# Designing a minibinder for a Halomonas lytic transglycosylase

The target is a lytic transglycosylase catalytic protein from an unclassified Halomonas; the sequence shown may be only one domain of it.

Target sequence: MKASKILSALAVASTLTAFPLSASASLNHAQQSSLLSGTMYEAPARAHNIDPLLLYSVALAESAWRGANDGEIQPWPYTLRVVSEPGNYQPDLSAAQSELQGYLERYTSIDIGLMQVNSRYHGHRVSSLAELLIPEKNLLVGAEILRETIDSAPNDLQLGIGRYHHWSDEVRARSYGARILAIYNNLLQVLK

Starting binder sequence: MKTIPEKLTEFYDELSEKHADVFEEVMKKHGISFSRIVLKAVLFMGPDESPEELVEKLEEFLK

Computed backbone of the complex, before any changes:
């Protein structure tokens, strides 16, 4: 009956008793915090008082890509998306900068980098949109946004996380938040 | 010691081989690539999911 692994967070959830901390829920913050020690996710997450694994979970949801055959699955810093086109994954910074310039000639709303920071709504957070192709900068900006959306719903972590992707549409925000929390819990399982 | 990308990639390879028929069916129904469907499964599943659990979970997250 591990149907539930969908659900088997079931066994885990039932032992932890659901706390709003989050998936953080009853999860030992110190344990989760140490899982990404030494990675580029640690400092940006800590700067905004976010669990590094949560930040990584959002980055996976936003920009995970396997790359070429035999590549590793990971959030991809050179990821661009616009509503009307497929996701765009570039091999290096220079190629991504060229693609971004081309998109800027045609679009005002572009999702950029590891955290898919949107140019229209969040461009004011950077001196140049090209900065969002720099991994550490993207994570810092993404963590800043995520902290703000979580704080917008201080008693409802799922909604707060979901507002990262869907600020005003509560149904879609909750769906996104559930997806992020599912990734988060799955990573805890895989990392054991 | 394996990194998170290494572990996720091993899981991807395992699932794509083990459950190819499920992923092809979901791919055809939703019109997205095989690799994207498997990636979704890797992100949302534990290693012990049955094919039925996999289908149910993927359908939920592909809405």
């Amino acid at each position: 009956m591990k149907a539930s692994k969908i659900l088997s967070a079931l066994a885990v959830a039932s032992t932890l008793t659901a706390f709003p901390l989050s998936a953080s829920a009853s999860l030992n913050h110190a344990q989760q915090s140490s899982l990404l020690s030494g990675t580029m996710y640690e400092a940006p997450a800590r700067a905004h008082n976010i669990d590094p694994l949560l930040l990584y979970s959002v980055a996976l949801a936003e920009s995970a890509w396997r790359g070429a055959n035999d590549g590793e699955i990971q959030p991809w810093p050179y990821t661009l998306r616009v509503v009307s086109e497929p996701g765009n994954y570039q091999p290096d910074l220079s190629a991504a900068q060229s693609e971004l310039q081309g998109y800027l000639e045609r679009y005002t709303s572009i999702d950029i980098g590891l955290m898919q920071v949107n140019s229209r709504y969040h461009g004011h957070r950077v001196s140049s949109l090209a900065e969002l192709l720099i991994p550490e900068k993207n994570l810092l900006v993404g963590a800043e946004i995520l902290r703000e959306t979580i704080d917008s719903a201080p008693n409802d972590l799922q909604l707060g996380i979901g507002r990262y992707h869907h600020w005003s549409d509560e149904v879609r925000a909750r769906s996104y938040g559930a997806r992020i929390l599912a990734i988060y819990n799955n990573l805890l399982q895989v990392l054991k | 010691m394996k990194t998170i990308p290494e572990k996720l990639t091993e899981f991807y390879d395992e699932l794509s081989e083990k459950h190819a028929d499920v992923f092809e069916e979901v791919m055809k129904k939703h019109g997205i690539s095989f690799s994207r469907i498997v990636l979704k499964a890797v992100l949302f599943m534990g290693p012990d999911e049955s094919p039925e659990e996999l289908v149910e979970k993927l359908e939920e997250f592909l809405k």

Every structure and every binding effect described here is a computed prediction, and none has been measured.

## Trial 1: F11->H + F23->L + E60->K

The starting design serves as the first reference. This trial joins three edits, F11->H and F23->L in the binder's helix 1 and E60->K in its helix 3, and together they are predicted to boost binding. The trio is carried forward as the new reference.

In the starting design, none of these binder residues has a steady contact with the target. After the edits, H11 rests against the target's V190, while L23 and K60 still touch nothing steadily. The binder's pose also shifts. The new contact at H11 is the one visible gain, but the edits came together, so the credit cannot be divided among them.

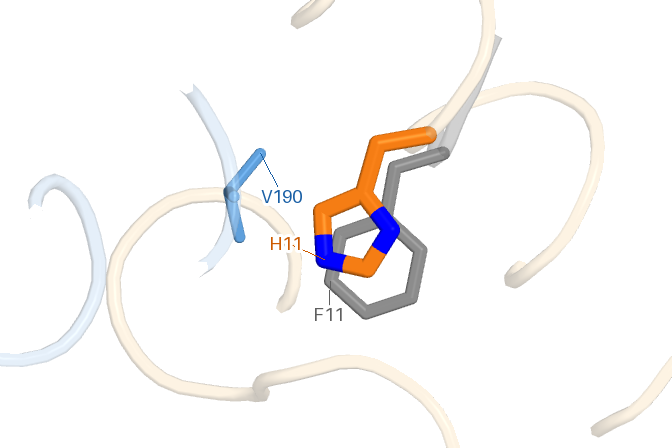
Close-up of F11->H beside the target's V190, with the old side chain in gray, the new one in orange and the target's residue in blue. Throughout, dashed lines are the polar contacts of just the one model drawn; the discussion ignores those that don't recur across predictions.

## Trial 2: L8->M + Y12->F + L39->Y

Two edits fall in helix 1, L8->M and Y12->F, and one in helix 2, L39->Y. The combination is predicted to diminish binding, so the reference stays as it was.

In the reference, the binder's L8 sits against the target's L60 and I73. M8 gives up both and leans on L187 instead. Y12 spans the target's R66 and I73, whereas F12 keeps only I73. Y39 holds the same neighbors as L39 did, A64 and I73. The visible losses are therefore at positions 8 and 12, though this trial alone cannot say which edit does the harm.

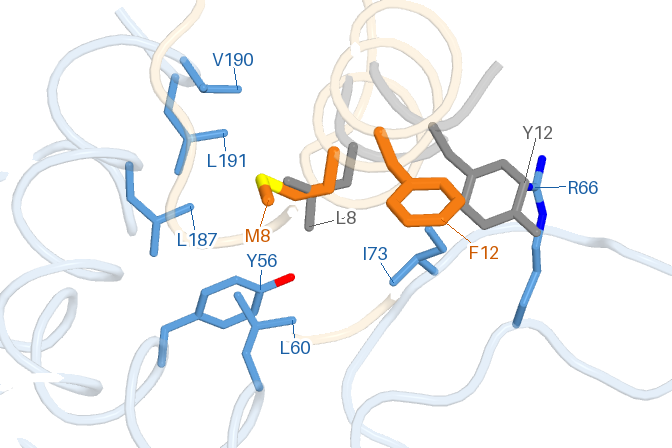
Close-up of L8->M and Y12->F with the target's Y56, L60, R66, I73, L187, V190 and L191.

## Trial 3: M45->A

M45 lies in the binder's loop after helix 2. Trimming it to alanine is predicted to boost binding by a large margin, and M45->A joins the reference.

Before the edit, M45 makes only slight contact with the target's N186 and V190. Afterwards, the backbone of A45 forms a hydrogen bond to N186. The useful contact thus comes from the loop's backbone and not from the side chain. A likely reason is size: the small alanine may let the loop settle closer to N186 than the bulky methionine does.

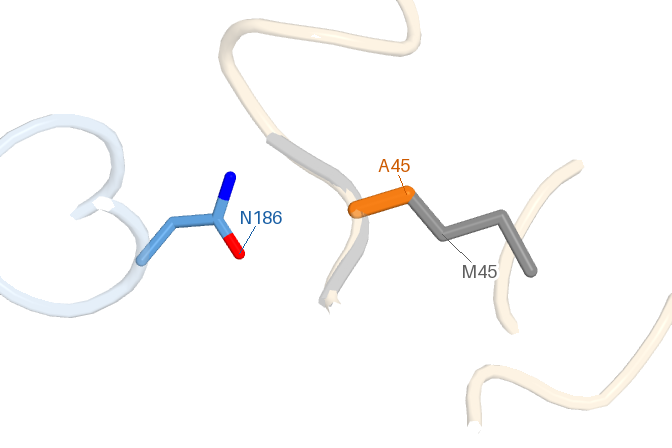
Close-up of M45->A beside the target's N186.

## Trial 4: L8->R

This edit returns to position 8 in helix 1, now replacing the leucine with arginine. It is predicted to diminish binding severely, and the reference keeps L8.

In the reference, L8 is buried against the target's L60, I73 and L191, all of them greasy side chains. With R8, the modelling no longer settles on a dependable bound arrangement, so there are no new contacts to read. The probable cause is charge: arginine would have to place a positive group where the surroundings are oily and offer it little in return.

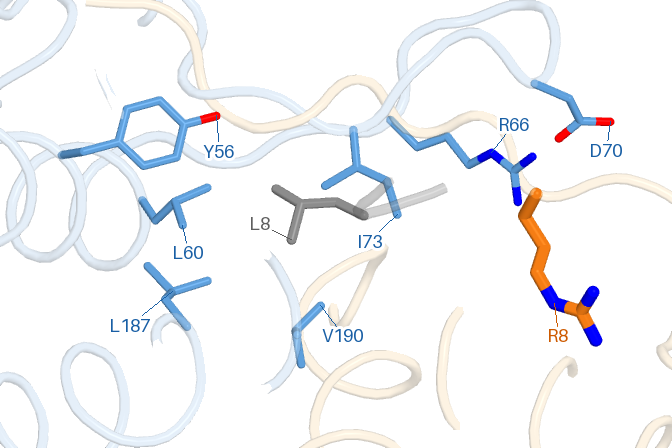
Close-up of L8->R, with the variant laid onto the earlier design's pose, and the target's Y56, L60, R66, D70, I73, L187 and V190.

## Trial 5: K63->Q

K63 is the binder's last residue, in the loop that follows helix 3. Changing it to glutamine is predicted to boost binding, and the edit is carried forward.

Both K63 and Q63 only graze the target's R179, so the contact itself hardly changes. Elsewhere, the binder's L8 gains a contact with the target's Y56. One plausible reason is that the edit removes a positive charge from the neighborhood of R179, which is also positive. Glutamine stays polar without that repulsion.

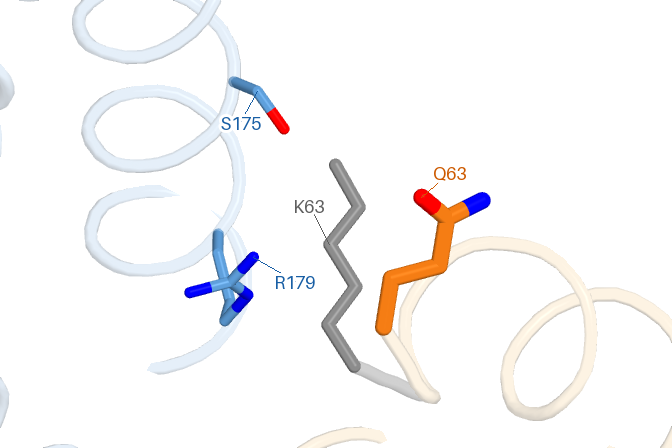
Close-up of K63->Q with the target's S175 and R179.

## Trial 6: Y12->W

Here the tyrosine at position 12, in helix 1, becomes tryptophan. Binding is predicted to diminish, and Y12 is retained.

Y12 lies against the target's R66 and I73. W12 is aromatic too, yet it only brushes R66 and loses I73. Its neighbors rearrange: L39 exchanges I73 for A64, V42 picks up I73, and L8 loses Y56. Tryptophan's greater bulk probably does not fit the space that tyrosine fills, so being aromatic is not enough at this position.

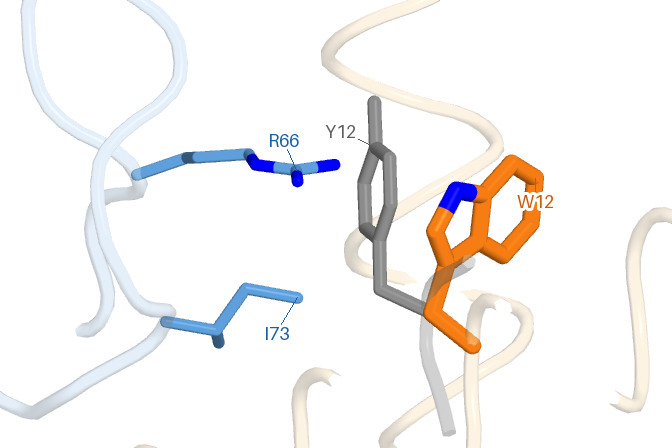
Close-up of Y12->W with the target's R66 and I73.

## Trial 7: K40->A

K40 is in helix 2. Replacing it with alanine is predicted to diminish binding sharply, so the reference is unchanged.

The contacts do not explain this result. Neither K40 nor A40 has a steady contact with the target, although the pose shifts when the lysine is removed. The lesson is one of caution: a residue that seems idle at the interface can still matter to the prediction, and a contact list will not always show why.

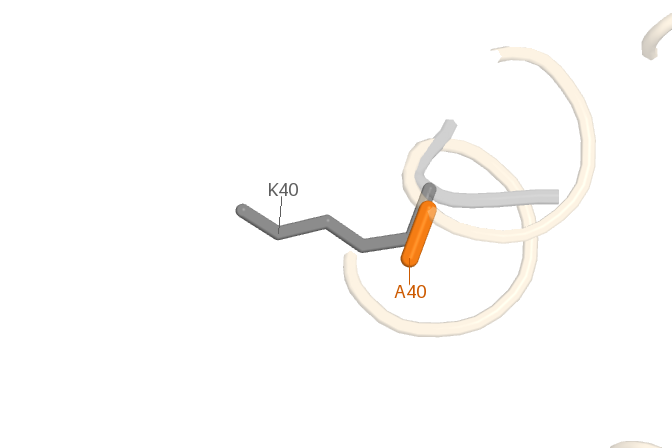
Close-up of K40->A, where no target residue is close enough to be drawn.

## Trial 8: L39->V

L39, also in helix 2, is shortened to valine. For so modest an edit the effect is large: it is predicted to diminish binding severely, and L39 stays.

V39 still rests on the target's I73, just as L39 does. The visible damage is at a different binder residue, L8, which loses its contacts with the target's Y56 and L191. Valine is smaller than leucine, so it may fill the space near I73 less completely and leave the neighboring packing less well supported.

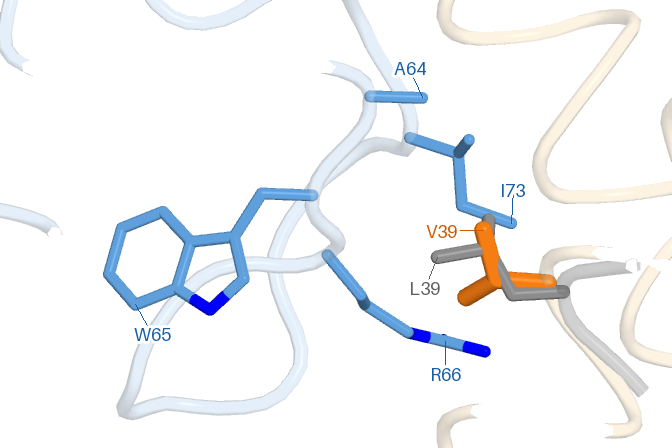
Close-up of L39->V with the target's A64, W65, R66 and I73.

## Trial 9: Y12->E

Position 12 is tried again, this time with glutamate. The edit is predicted to diminish binding by a wide margin, and the reference keeps its tyrosine.

E12 does gain something, a salt bridge with the target's R66. But it gives up the contact with I73, and L8 loses Y56, I73 and L191, while V42 gains I73. The new charge pairing evidently does not make up for these losses. A likely reason is that glutamate lacks the broad aromatic ring that lets tyrosine serve both the charged R66 and the greasy I73.

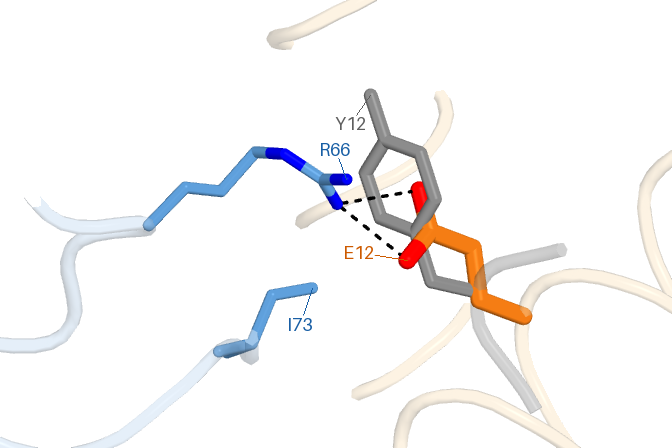
Close-up of Y12->E with the target's R66 and I73.

## Trial 10: E6->Q

E6, near the start of helix 1, becomes glutamine. The edit is predicted to leave binding about the same, and it is not carried forward.

In the reference, E6 sits near the target's E72, and the two negative charges should repel each other. Q6 removes that clash but touches E72 only lightly. Relief might have been expected, yet none appears in the prediction. Perhaps the repulsion was weak to begin with.

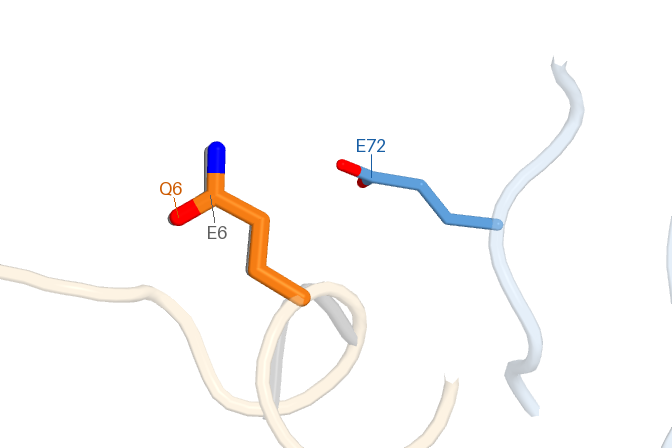
Close-up of E6->Q with the target's E72.

## Trial 11: Y12->F

This edit isolates one part of Trial 2: Y12 in helix 1 becomes phenylalanine, with nothing else altered. It is predicted to diminish binding, and Y12 remains in the reference.

Phenylalanine differs from tyrosine only by the missing hydroxyl group. F12 keeps the contacts with both R66 and I73 on the target, so the contacts do not account for the drop. By inference, the polar hydroxyl itself is worth something here. The result also shows that Y12->F is unfavorable without its earlier companions.

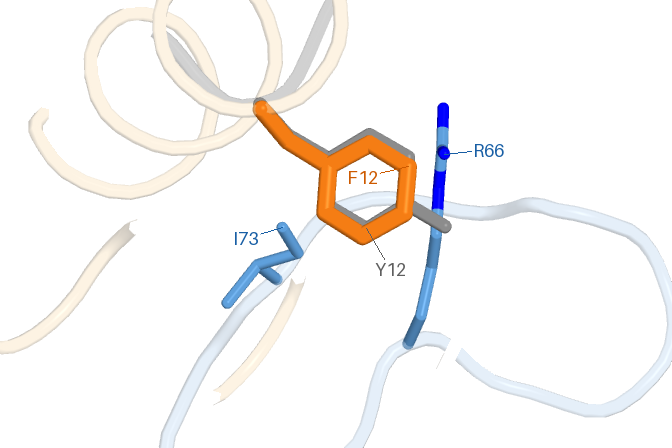
Close-up of Y12->F with the target's R66 and I73.

## Trial 12: G46->N

G46 follows A45 in the loop after helix 2. Its replacement by asparagine is predicted to diminish binding greatly, and the glycine is kept.

The backbone of residue 46 bonds to the target's N186 both before and after the edit, and N46 even adds a contact with Q189. Against that, L8 loses its contact with L191. Glycine has no side chain, so the likeliest problem is that asparagine's added bulk strains a tight spot. A new contact is no guarantee of a better binder.

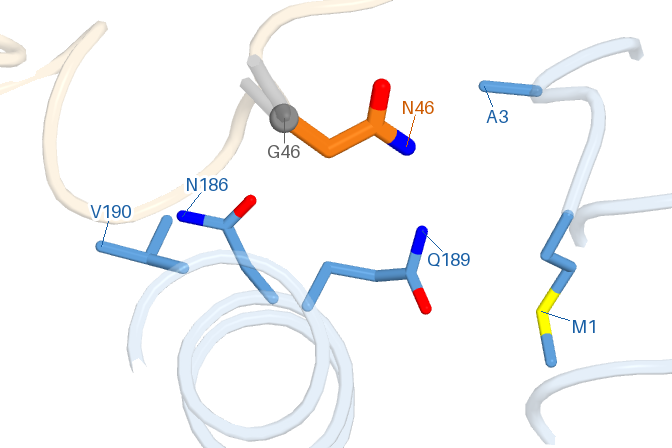
Close-up of G46->N with the target's M1, A3, N186, Q189 and V190.

## Trial 13: K7->I + K40->A + F61->N

One edit falls in each helix: K7->I in helix 1, K40->A in helix 2 and F61->N in helix 3. Together they are predicted to diminish binding severely, and none is carried forward.

K7's side chain hydrogen-bonds to the backbone of the target's L191 and also rests against that residue; I7 moves to V190 instead. F61 packs against A178, R179 and A182, but N61 only skims R179. Position 40 has no steady contact either way. The pose shifts, L8 loses Y56 and L191, and H11 loses V190. Since K40->A is already very harmful alone, the share due to K7->I or F61->N remains unknown.

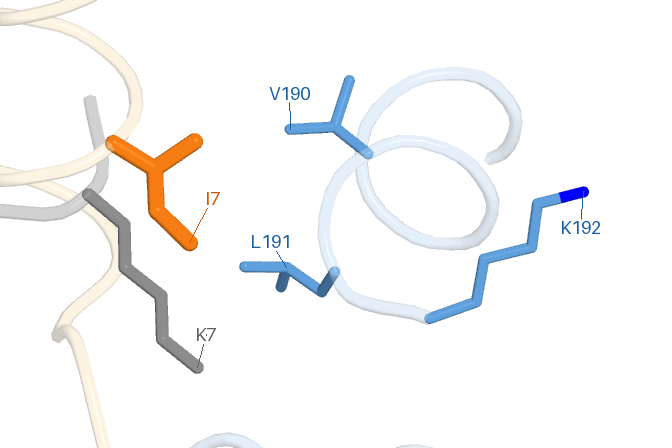
Close-up of K7->I with the target's V190, L191 and K192.

## Trial 14: E6->D + L39->D + A45->E

These edits place an acidic residue at three sites: E6->D in helix 1, L39->D in helix 2 and A45->E in the loop. The set is predicted to diminish binding drastically, and the reference stands.

In the reference, E6 is near the target's E72, L39 packs on I73, and the backbone of A45 bonds to N186. For the variant, no trustworthy bound arrangement emerges, so the fate of each contact is unknown. A charged D39 facing greasy I73 is a reasonable suspect, but the trial does not separate it from the other two edits.

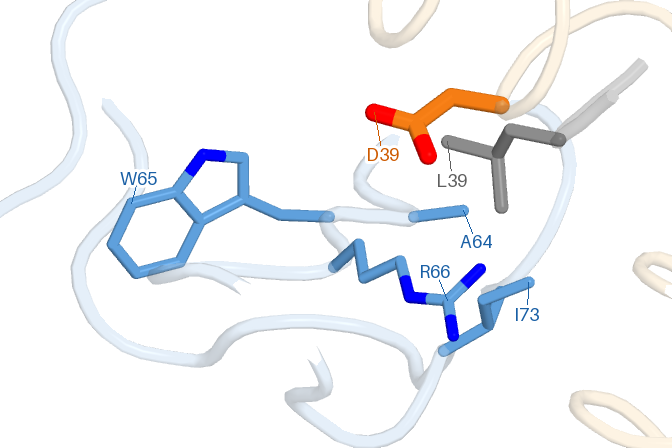
Close-up of L39->D with the target's A64, W65, R66 and I73.

## Trial 15: F44->H

F44 sits near the end of helix 2. Exchanging it for histidine is predicted to diminish binding severely, so the phenylalanine stays.

F44 lies over the target's R179, A182 and I183. With H44, the predicted complex loses its definite arrangement, and no replacement contacts can be described. Histidine is also an aromatic ring, but a smaller and more polar one, so it is probably less at home against A182 and I183.

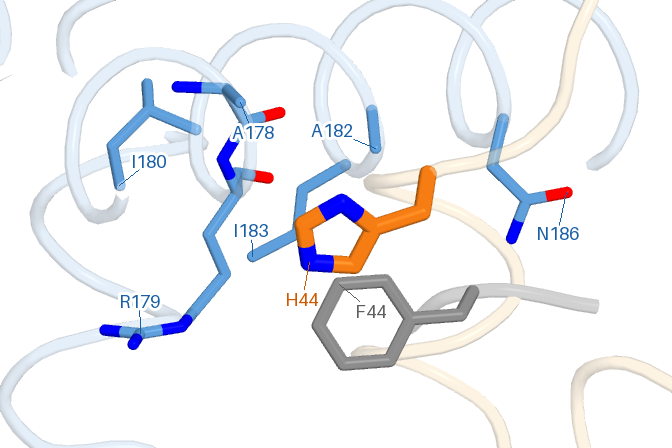
Close-up of F44->H, with the variant laid onto the earlier design's pose, and the target's A178, R179, I180, A182, I183 and N186.

## The best design

The overall best is the reference left by Trial 5. It carries F11->H, F23->L, E60->K, M45->A and K63->Q, and its binding is predicted to be far stronger than that of the starting design.

Final binder sequence: MKTIPEKLTEHYDELSEKHADVLEEVMKKHGISFSRIVLKAVLFAGPDESPEELVEKLEKFLQ

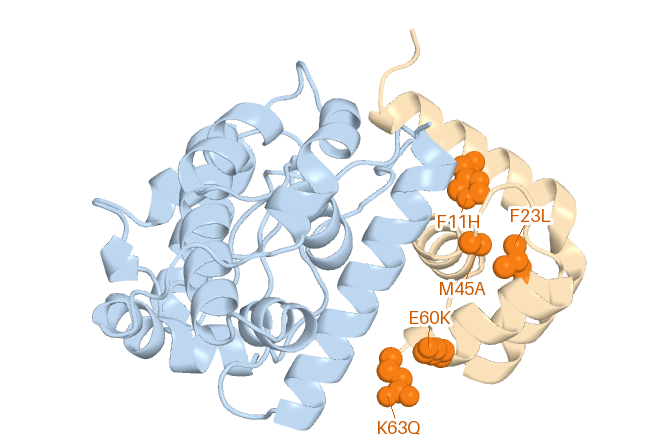
The whole final complex, with the target in pale blue, the binder in pale orange and the side chains that differ from the start as orange spheres.

## What this target wants from a binder

The predictions favor a greasy core built around the binder's L8, which meets the target's Y56, L60, I73 and L191. Arginine at position 8 is strongly disfavored. Leucine also suits position 39, beside I73: valine alone is much worse, while tyrosine and aspartate were tried only in losing combinations. F44 should remain a large, greasy aromatic against A182 and I183. I4 and L43 also pack on greasy target residues, though no edit tested them.

Position 12 calls for tyrosine in particular. Phenylalanine, tryptophan and glutamate all do worse, which suggests that ring, size and hydroxyl all count beside R66 and I73.

The loop after helix 2 favors small residues, alanine at 45 and glycine at 46, with backbones that can bond to N186. Near the target's R179, swapping the binder's terminal lysine for glutamine helps, but K40 should stay, for reasons the contacts do not reveal. K7 and F61 make sensible contacts, yet their value was never isolated, and neither was that of each edit in the first trial.

Above all, avoid putting charge into the greasy core, adding bulk to the tight loop, or trusting a single new contact. The salt bridge at position 12 and the extra contact at position 46 both came with weaker predicted binding.